# Fitting a minibinder to YajD

A phenylalanine on a helix of YajD, a putative HNH nuclease, offers its flat aromatic ring to the hydrophobic side chains of a 94-residue minibinder.

Target sequence: MLKSCTYCGRIHDKKYICPQKKEALKKRQVKKKQGVSDFFHSSAKWTRKSKAIRERDHHLCQSCLHGLDGAGIRYTRDGLGVHHIVPISEDYDLRLDDDNLITLCRECHEKAESGSITRAALQAAVEAGR

Starting binder: GDGEPSLLMQILFKYFIISMSHWEDSDSVYLRHYDENGELELQGVIEIYIDEEGEVSEEEMKRFMENLVKWLEESGKVKEAYNELKKLYDELFQ

The two are predicted to dock like this:
């Protein structure tokens, strides 16, 4: 069936993929891949922010430093990561906010995820380090 | 991007509480789904590895999405999320 093509403006078979349509479909796929890659904030902005937060936190797990897990105050320098206090699914605008980011070791991160270390305790630790 | 969540992120936010941690050479993506009674029904963690410049390669993104789809398929839970994510994966990487 012949149809006016919205990509090239010519009349051709509906099943024929003209060069203009092929190029448009290629651009659409590139945009989708870029949209997926932005999800994880593994960009230079997130990496730079994470380094800044680790320096703010003196390269120490803030939960261990403040004894938030009930196991006593200790100085943990290994296995550190930077974590969102408010999950990015809950408030995306806070993803790069200094007050929403804290340095934790893997063990204390697991306790934060389970609720054993509360969001309020983490927020207080960030405030205390100001 | 420019302050808006990606298409993948928008899909995941519909079904899961998403938490992320940035380690030296990887991110951990934590996913939790609570049922209608507020009970934890499904949870998981999927690692995504980053290069020295803080970027995720196309190959690693494909691997992450494969792991995500496989995790949902094996659970037999949150089937609407599985359907949407499988469709996106096939469109991007088929």
């Amino acid at each position: 069936m012949l149809k006016s093509c919205t990509y090239c403006g010519r009349i051709h078979d509906k099943k024929y993929i003209c060069p203009q349509k092929k190029e448009a479909l290629k651009k659409r796929q590139v945009k989708k891949k870029q949209g997926v890659s932005d999800f994880f904030h593994s960009s230079a902005k997130w990496t730079r922010k994470s380094k800044a937060i680790r320096e703010r936190d003196h390269h120490l797990c803030q939960s261990c430093l403040h004894g938030l897990d009930g196991a006593g105050i200790r100085y943990t320098r290994d296995g550190l990561g930077v974590h969102h206090i408010v999950p990015i699914s809950e408030d995306y605008d806070l993803r790069l906010d200094d007050d929403n980011l804290i340095t934790l070791c893997r063990e204390c991160h697991e306790k934060a995820e389970s609720g054993s270390i509360t969001r309020a305790a983490l927020q207080a630790a960030v405030e205390a380090g100001r | 991007g420019d302050g808006e969540p990606s298409l993948l992120m928008q899909i995941l936010f519909k079904y899961f509480i998403i938490s992320m941690s940035h380690w030296e050479d990887s991110d951990s993506v934590y996913l939790r789904h609570y049922d209608e009674n507020g009970e934890l029904e499904l949870q998981g963690v999927i690692e995504i590895y980053i290069d020295e410049e803080g970027e995720v390669s196309e190959e690693e993104m494909k691997r992450f999405m494969e792991n995500l789809v496989k995790w949902l398929e094996e659970s037999g839970k949150v089937k609407e999320a599985y359907n949407e994510l499988k469709k996106l994966y096939d469109e991007l990487f088929q």

That residue is the target's Phe39, and the binder's first helix lies against it. The binder's first strand runs past target Ile88, His84 and Val82, while its other helices approach target Lys32 and Lys33.

All structures and outcomes here are computed predictions, untested by experiment. Each step mutates the running best, initially the starting binder, and its mutations carry forward only if predicted affinity rises.

## Step 1: F13R, H22I

Problem: Binder Phe13, in the first helix, rests against target Ile88, Ser89 and Tyr92. Binder His22, in the first strand, meets target Trp46, Ser50, Arg54 and Val82. What do arginine and isoleucine do here?

Solution: Predicted affinity falls. Arg13 only grazes the target, and Ile22 lacks the backbone hydrogen bond to Arg54. Either loss could matter.

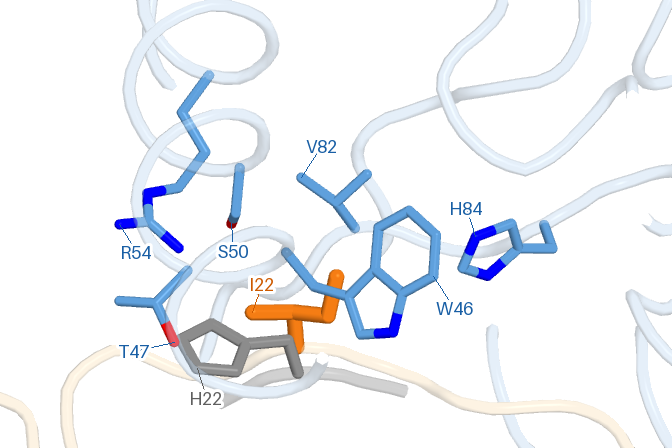
H22I near target Trp46, Ser50 and Arg54, with the old side chain gray, the new one orange and target residues blue. These views use one predicted model apiece and draw its polar contacts as dashes; the text counts only contacts that most of the models share.

## Step 2: L12F, E58K

Problem: On the binder's helices, Leu12 touches target Phe39 and Glu58 forms a salt bridge with target Lys33. What follows from adding a ring and reversing the charge?

Solution: The pair is predicted to be strongly deleterious, leaving no reliable binding pose. Repulsion between lysines or crowding at Phe39 may be responsible.

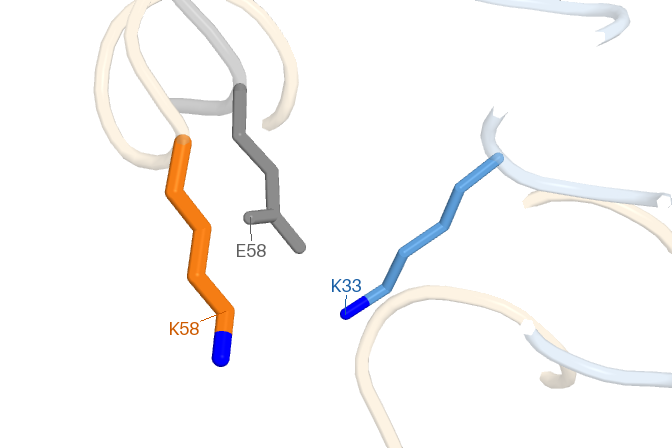
E58K beside target Lys33.

## Step 3: M9Y, E55Y, E91Y

Problem: Binder Met9 contacts target Phe39 and Tyr92, loop residue Glu55 skims target Ala44, and third-helix Glu91 pairs with target Lys32. How does tyrosine fare at all three?

Solution: Predicted affinity drops. Tyr9 trades Phe39 for target Ile88, Tyr55 leans on Ala44, and Tyr91 has only a backbone hydrogen bond to Lys32. The lost salt bridge may contribute.

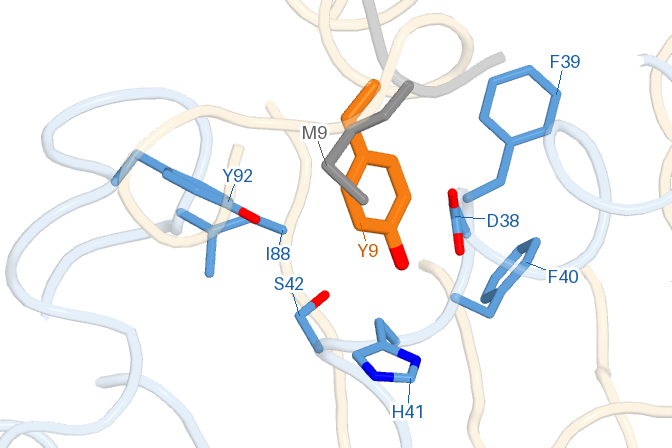
M9Y with target Phe39, Ile88 and Tyr92.

## Step 4: S19Y, W23T

Problem: The binder's first-strand Ser19 hydrogen-bonds to target Glu113, and its loop residue Trp23 covers target Gly79 to Gly81, Cys105 and Arg106. What if one grows and the other shrinks?

Solution: This is predicted to be harmful. Tyr19 lies against target Pro87 and Glu113, but Thr23 hardly reaches the surface, which probably suits a broad ring.

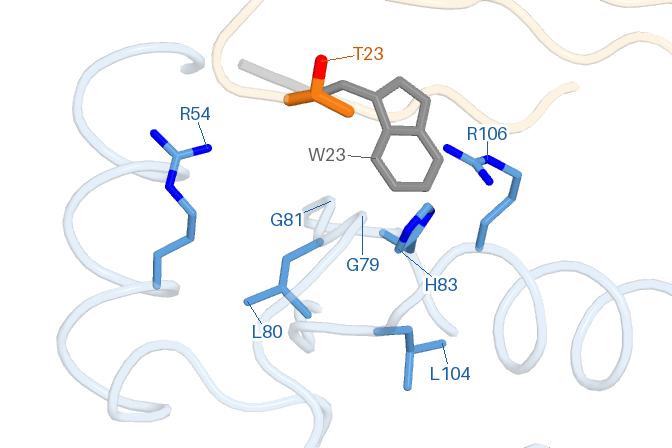
W23T near target Leu80, Gly81 and Arg106.

## Step 5: H22L, W23H, E53M

Problem: Binder His22 faces target Trp46, Trp23 covers the patch around target Gly81, and loop residue Glu53 brushes target Ala44. How do these replacements compare?

Solution: Predicted affinity declines. Leu22 keeps Trp46 but loses backbone pairing with target Val82, while Met53 finds no lasting partner. His23 hydrogen-bonds to target Leu80, perhaps poor compensation for tryptophan's packing.

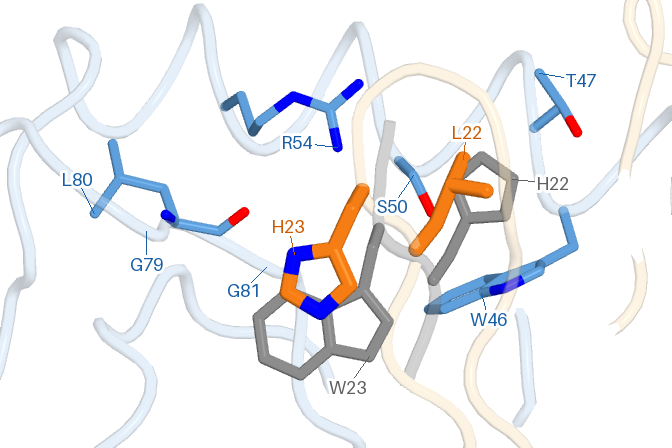
H22L and W23H with target Trp46, Ser50 and Leu80.

## Step 6: F13V, M20T, D27L

Problem: Binder Phe13 and first-strand Met20 share target Ile88, and Met20 also reaches target Phe40. Second-strand Asp27 grazes target Ser42 and Trp46. What happens with less bulk and less charge?

Solution: The set is predicted to be deleterious. Val13 retains only target Ser89, Thr20 hydrogen-bonds to target His84, and Leu27 scarcely engages. Reduced hydrophobic packing is a plausible cause.

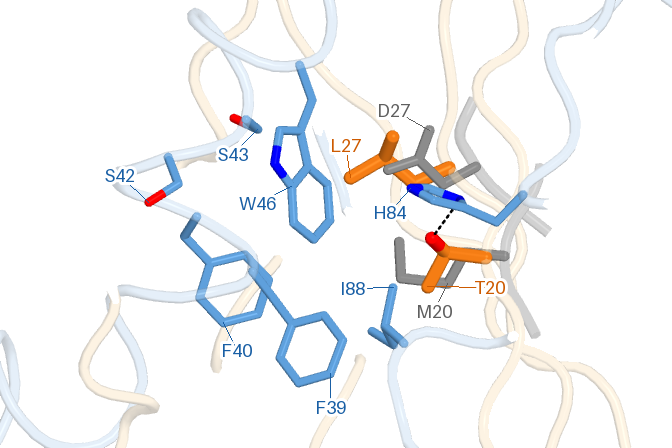
M20T and D27L near target Phe40, Trp46 and His84.

## Step 7: S21V, R32P

Problem: On the binder's strands, Ser21 hydrogen-bonds to target His109, and Arg32 to the backbone of target Glu113. Can nonpolar residues serve?

Solution: Predicted affinity falls sharply, and no dependable pose emerges. Neither new side chain can hydrogen-bond, and proline may also disrupt the strand.

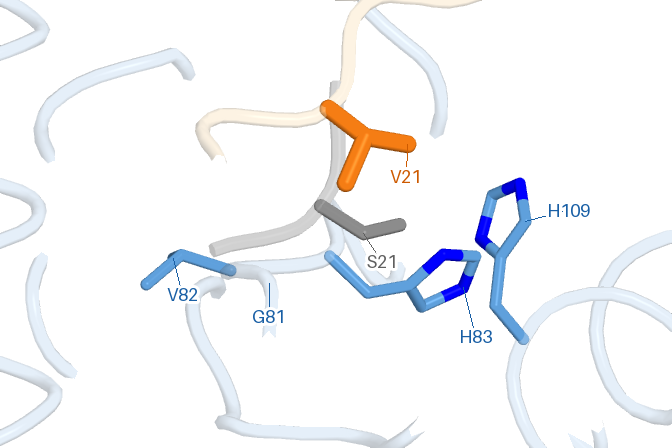
S21V beside target His83 and His109.

## Step 8: F13Y, S21R, F64Y

Problem: Binder Phe13 sits by target Tyr92 and Ser21 by target His109, while second-helix Phe64 has no stable target contact. What do two hydroxyls and an arginine bring?

Solution: They are predicted to be very harmful, and the binder's placement becomes uncertain. Arginine may be too large for serine's place, though its effect is not isolated.

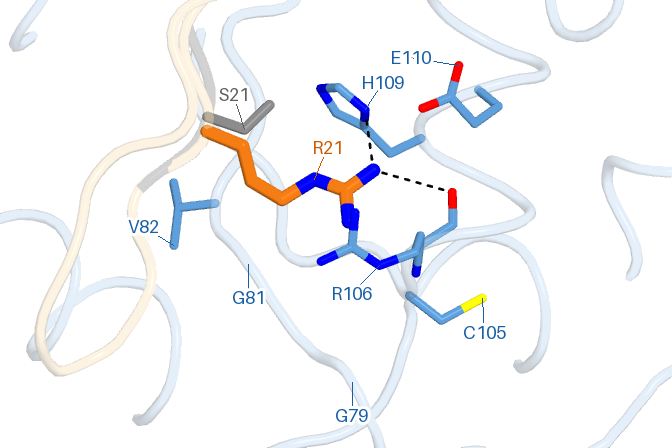
S21R near target Arg106, His109 and Glu110.

## Step 9: H22I, E24R, E47K

Problem: Binder His22 lies against target Trp46, while Glu24 and Glu47 lightly touch target Arg54 and Arg106, respectively. How does isoleucine fare alongside two charge reversals?

Solution: Predicted affinity goes down. Ile22 still packs but lacks histidine's backbone hydrogen bonds, and Arg24 and Lys47 make little or no contact. Positive charges may be unwelcome near the target's arginines.

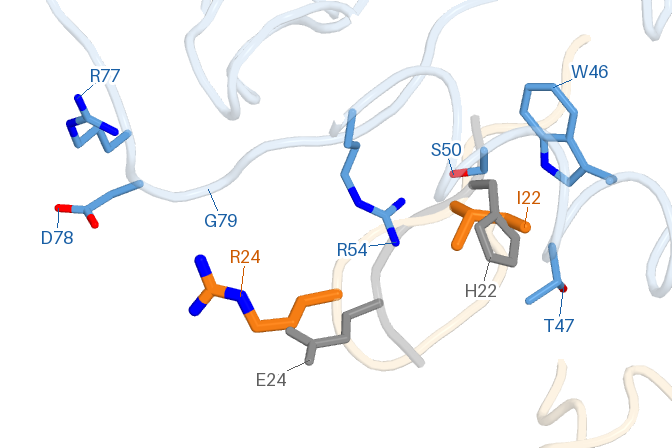
H22I and E24R with target Trp46, Ser50 and Arg54.

## Step 10: G1D, S21Y, L88W

Problem: Binder Gly1 hydrogen-bonds to target Asp38, Ser21 meets target His109, and third-helix Leu88 skims target Val36. Is there room for larger residues?

Solution: Predicted affinity plunges. With no trustworthy pose, crowding at position 21 and repulsion from Asp38 are only possibilities.

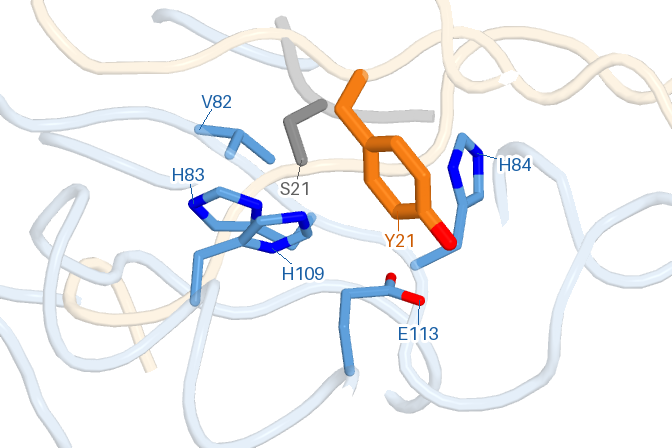
S21Y, laid onto the earlier design's pose, near target His83 and His109.

## Step 11: G1Y, R32Y, E53I

Problem: Binder Gly1 and Arg32 hydrogen-bond to target Asp38 and Glu113, respectively, and Glu53 brushes target Ala44. What about more hydrophobic replacements?

Solution: The combination is predicted to be highly deleterious, with no well-defined complex. Losing Arg32, as in step 7, may be part of the reason.

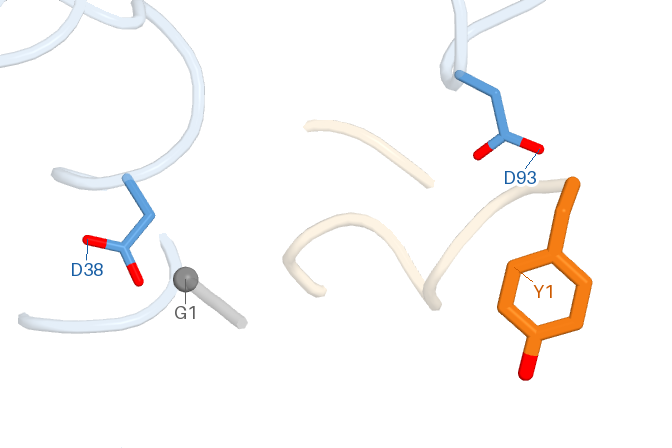
G1Y, laid onto the earlier design's pose, with target Asp38 and Asp93.

## Step 12: F13P, E58L, F64Y

Problem: Binder Phe13 covers target Ile88, Ser89 and Tyr92, Glu58 pairs with target Lys33, and Phe64 lacks a steady partner. How do these helix mutations play out?

Solution: Predicted affinity decreases. Tyr64 reaches target Phe40, but Pro13 and Leu58 make only faint contact. The lost ring and salt bridge probably outweigh that gain.

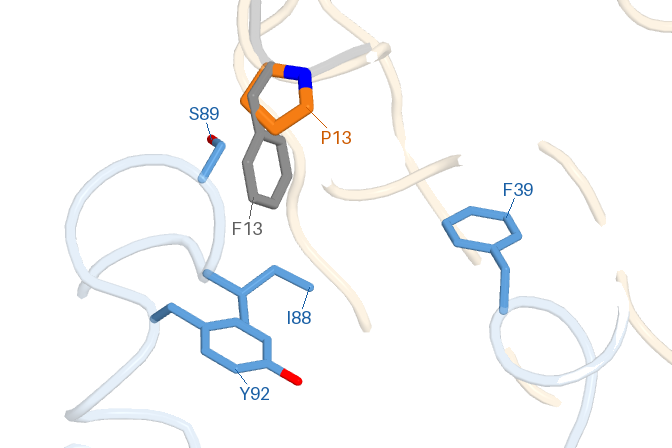
F13P near target Ile88, Ser89 and Tyr92.

## Step 13: L7V, F13Y, I18M

Problem: Binder Leu7 grazes target Gly35, while Phe13 and first-strand Ile18 both rest on target Ile88 and Ser89. Do conservative mutations matter?

Solution: These are predicted to be harmful. Val7 and Tyr13 keep their contacts, but Met18 holds on through backbone hydrogen bonds alone, and binder Leu8 and Leu12 leave target Phe39. Looser packing may explain the result.

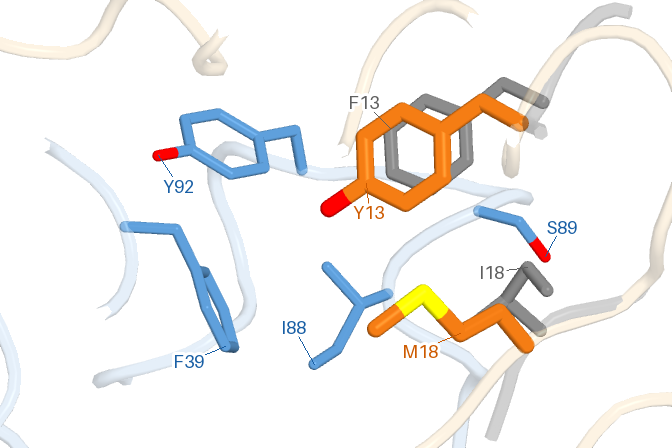
I18M and F13Y with target Ile88, Ser89 and Tyr92.

## Step 14: E4R, E55G

Problem: In the binder's loops, Glu4 skims target Tyr92 and Glu55 skims target Ser42 to Ala44. What does replacing these acids do?

Solution: The change is predicted to be neutral and is not kept. Arg4 remains marginal and Gly55 has no steady contact, suggesting that these positions contribute little.

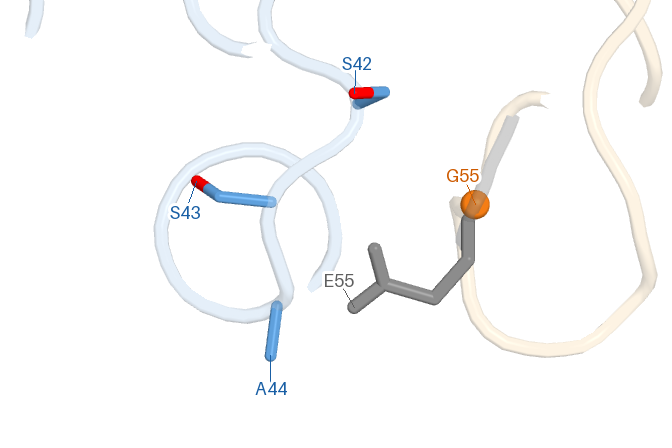
E55G beside target Ser42, Ser43 and Ala44.

## Step 15: F13L, D27R

Problem: Binder Phe13 spans target Ile88, Ser89 and Tyr92, whereas Asp27 only brushes target Ser42 and Trp46. How do leucine and arginine compare?

Solution: Predicted affinity falls, although Arg27 hydrogen-bonds to target Ser43 and Thr47 and lies against Trp46. Leu13 loses Ile88, which may again reflect the cost of removing the ring.

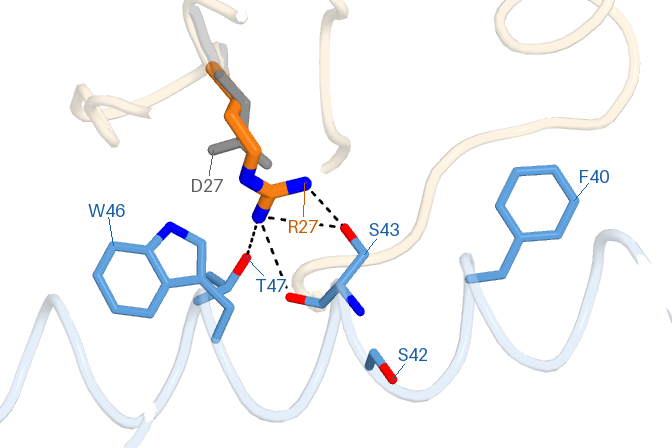
D27R near target Ser43, Trp46 and Thr47.

## Step 16: I18V, I48Y

Problem: Binder Ile18 grips target Ile88 and Ser89, while third-strand Ile48 makes no sustained target contact. What if the first is trimmed and the second enlarged?

Solution: Predicted affinity rises, and both mutations join the running best. Val18 preserves the packing and backbone pairing. Tyr48 reaches target Phe39 and Phe40 and hydrogen-bonds to target Ser43. Its ring and hydroxyl seem suited to this mixed surface, though neither mutation is tested alone.

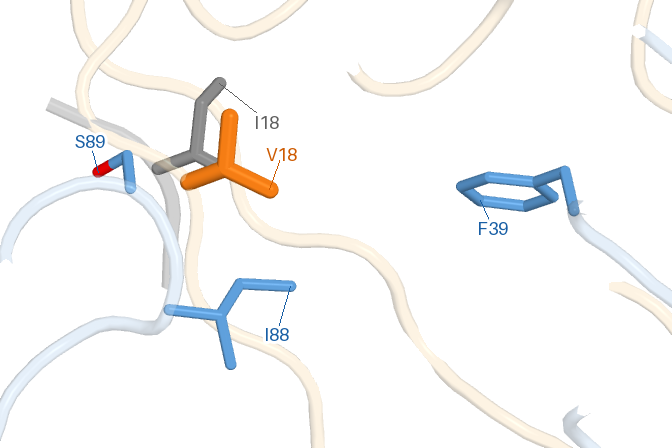
I18V with target Phe39, Ile88 and Ser89.

## Step 17: D27I, M61Q, L92V

Problem: Binder Asp27 now hydrogen-bonds to target Ser43. On the binder's helices, Met61 touches target Ser37, Phe40 and His41, and Leu92 touches target Lys32, Lys33 and Val36. What comes of changing all three?

Solution: The trio is predicted to be beneficial and is kept. Ile27 settles against Ser43 and target Trp46, Gln61 retains Phe40, and Val92 retains both lysines. Binder Glu91 gains a salt bridge to target Arg28. Hydrophobic cover for Trp46 may help, but the credit cannot be divided.

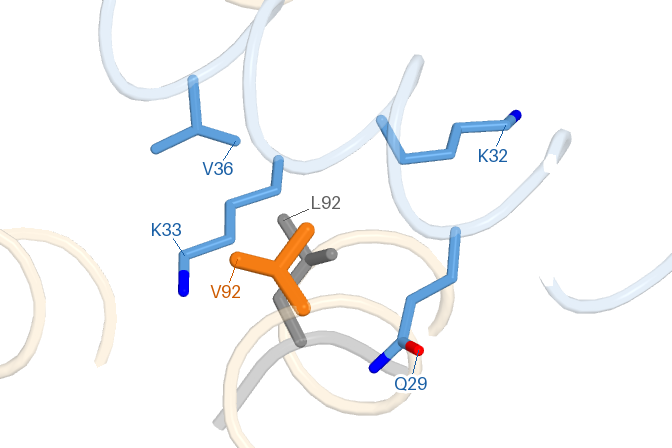
L92V beside target Lys32, Lys33 and Val36.

## The resulting design

The overall best carries I18V, D27I, I48Y, M61Q and L92V. Its predicted affinity is far above that of the start, and its interface is modelled with confidence.

Final binder: GDGEPSLLMQILFKYFIVSMSHWEDSISVYLRHYDENGELELQGVIEYYIDEEGEVSEEEQKRFMENLVKWLEESGKVKEAYNELKKLYDEVFQ

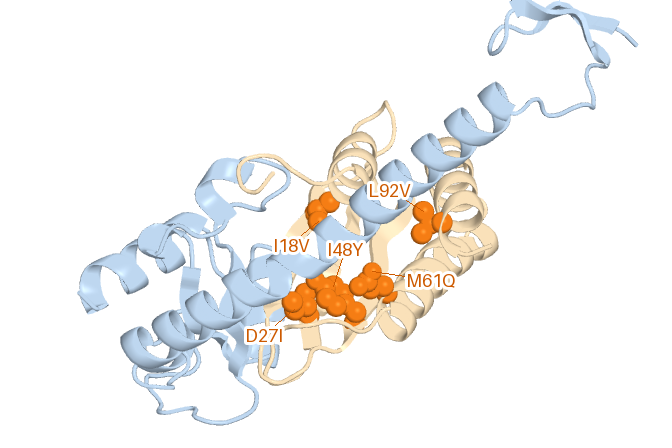
The final complex, with the target pale blue, the binder pale orange and side chains that differ from the start as orange spheres.

## What YajD wants from a binder

The predictions favor hydrophobic cover for target Phe39, Phe40 and Trp46, supplied by binder residues including Leu8, Met9, Met20, Ile27 and Tyr48. They also favor phenylalanine at binder position 13 against target Ile88 and Tyr92, a branched hydrophobic residue at 18, histidine at 22 and a broad tryptophan at 23.

The favored polar contacts are the first strand's backbone hydrogen bonds, a small Ser21 beside target His109, Arg32 facing target Glu113, and Glu91 near target Arg28 and Lys32.

The predictions discourage enlarging binder Ser21, replacing His22 or Arg32, shrinking Phe13 or Trp23, and placing positive charges beside the target's basic residues. Because every step combines mutations, each single-position preference remains an inference.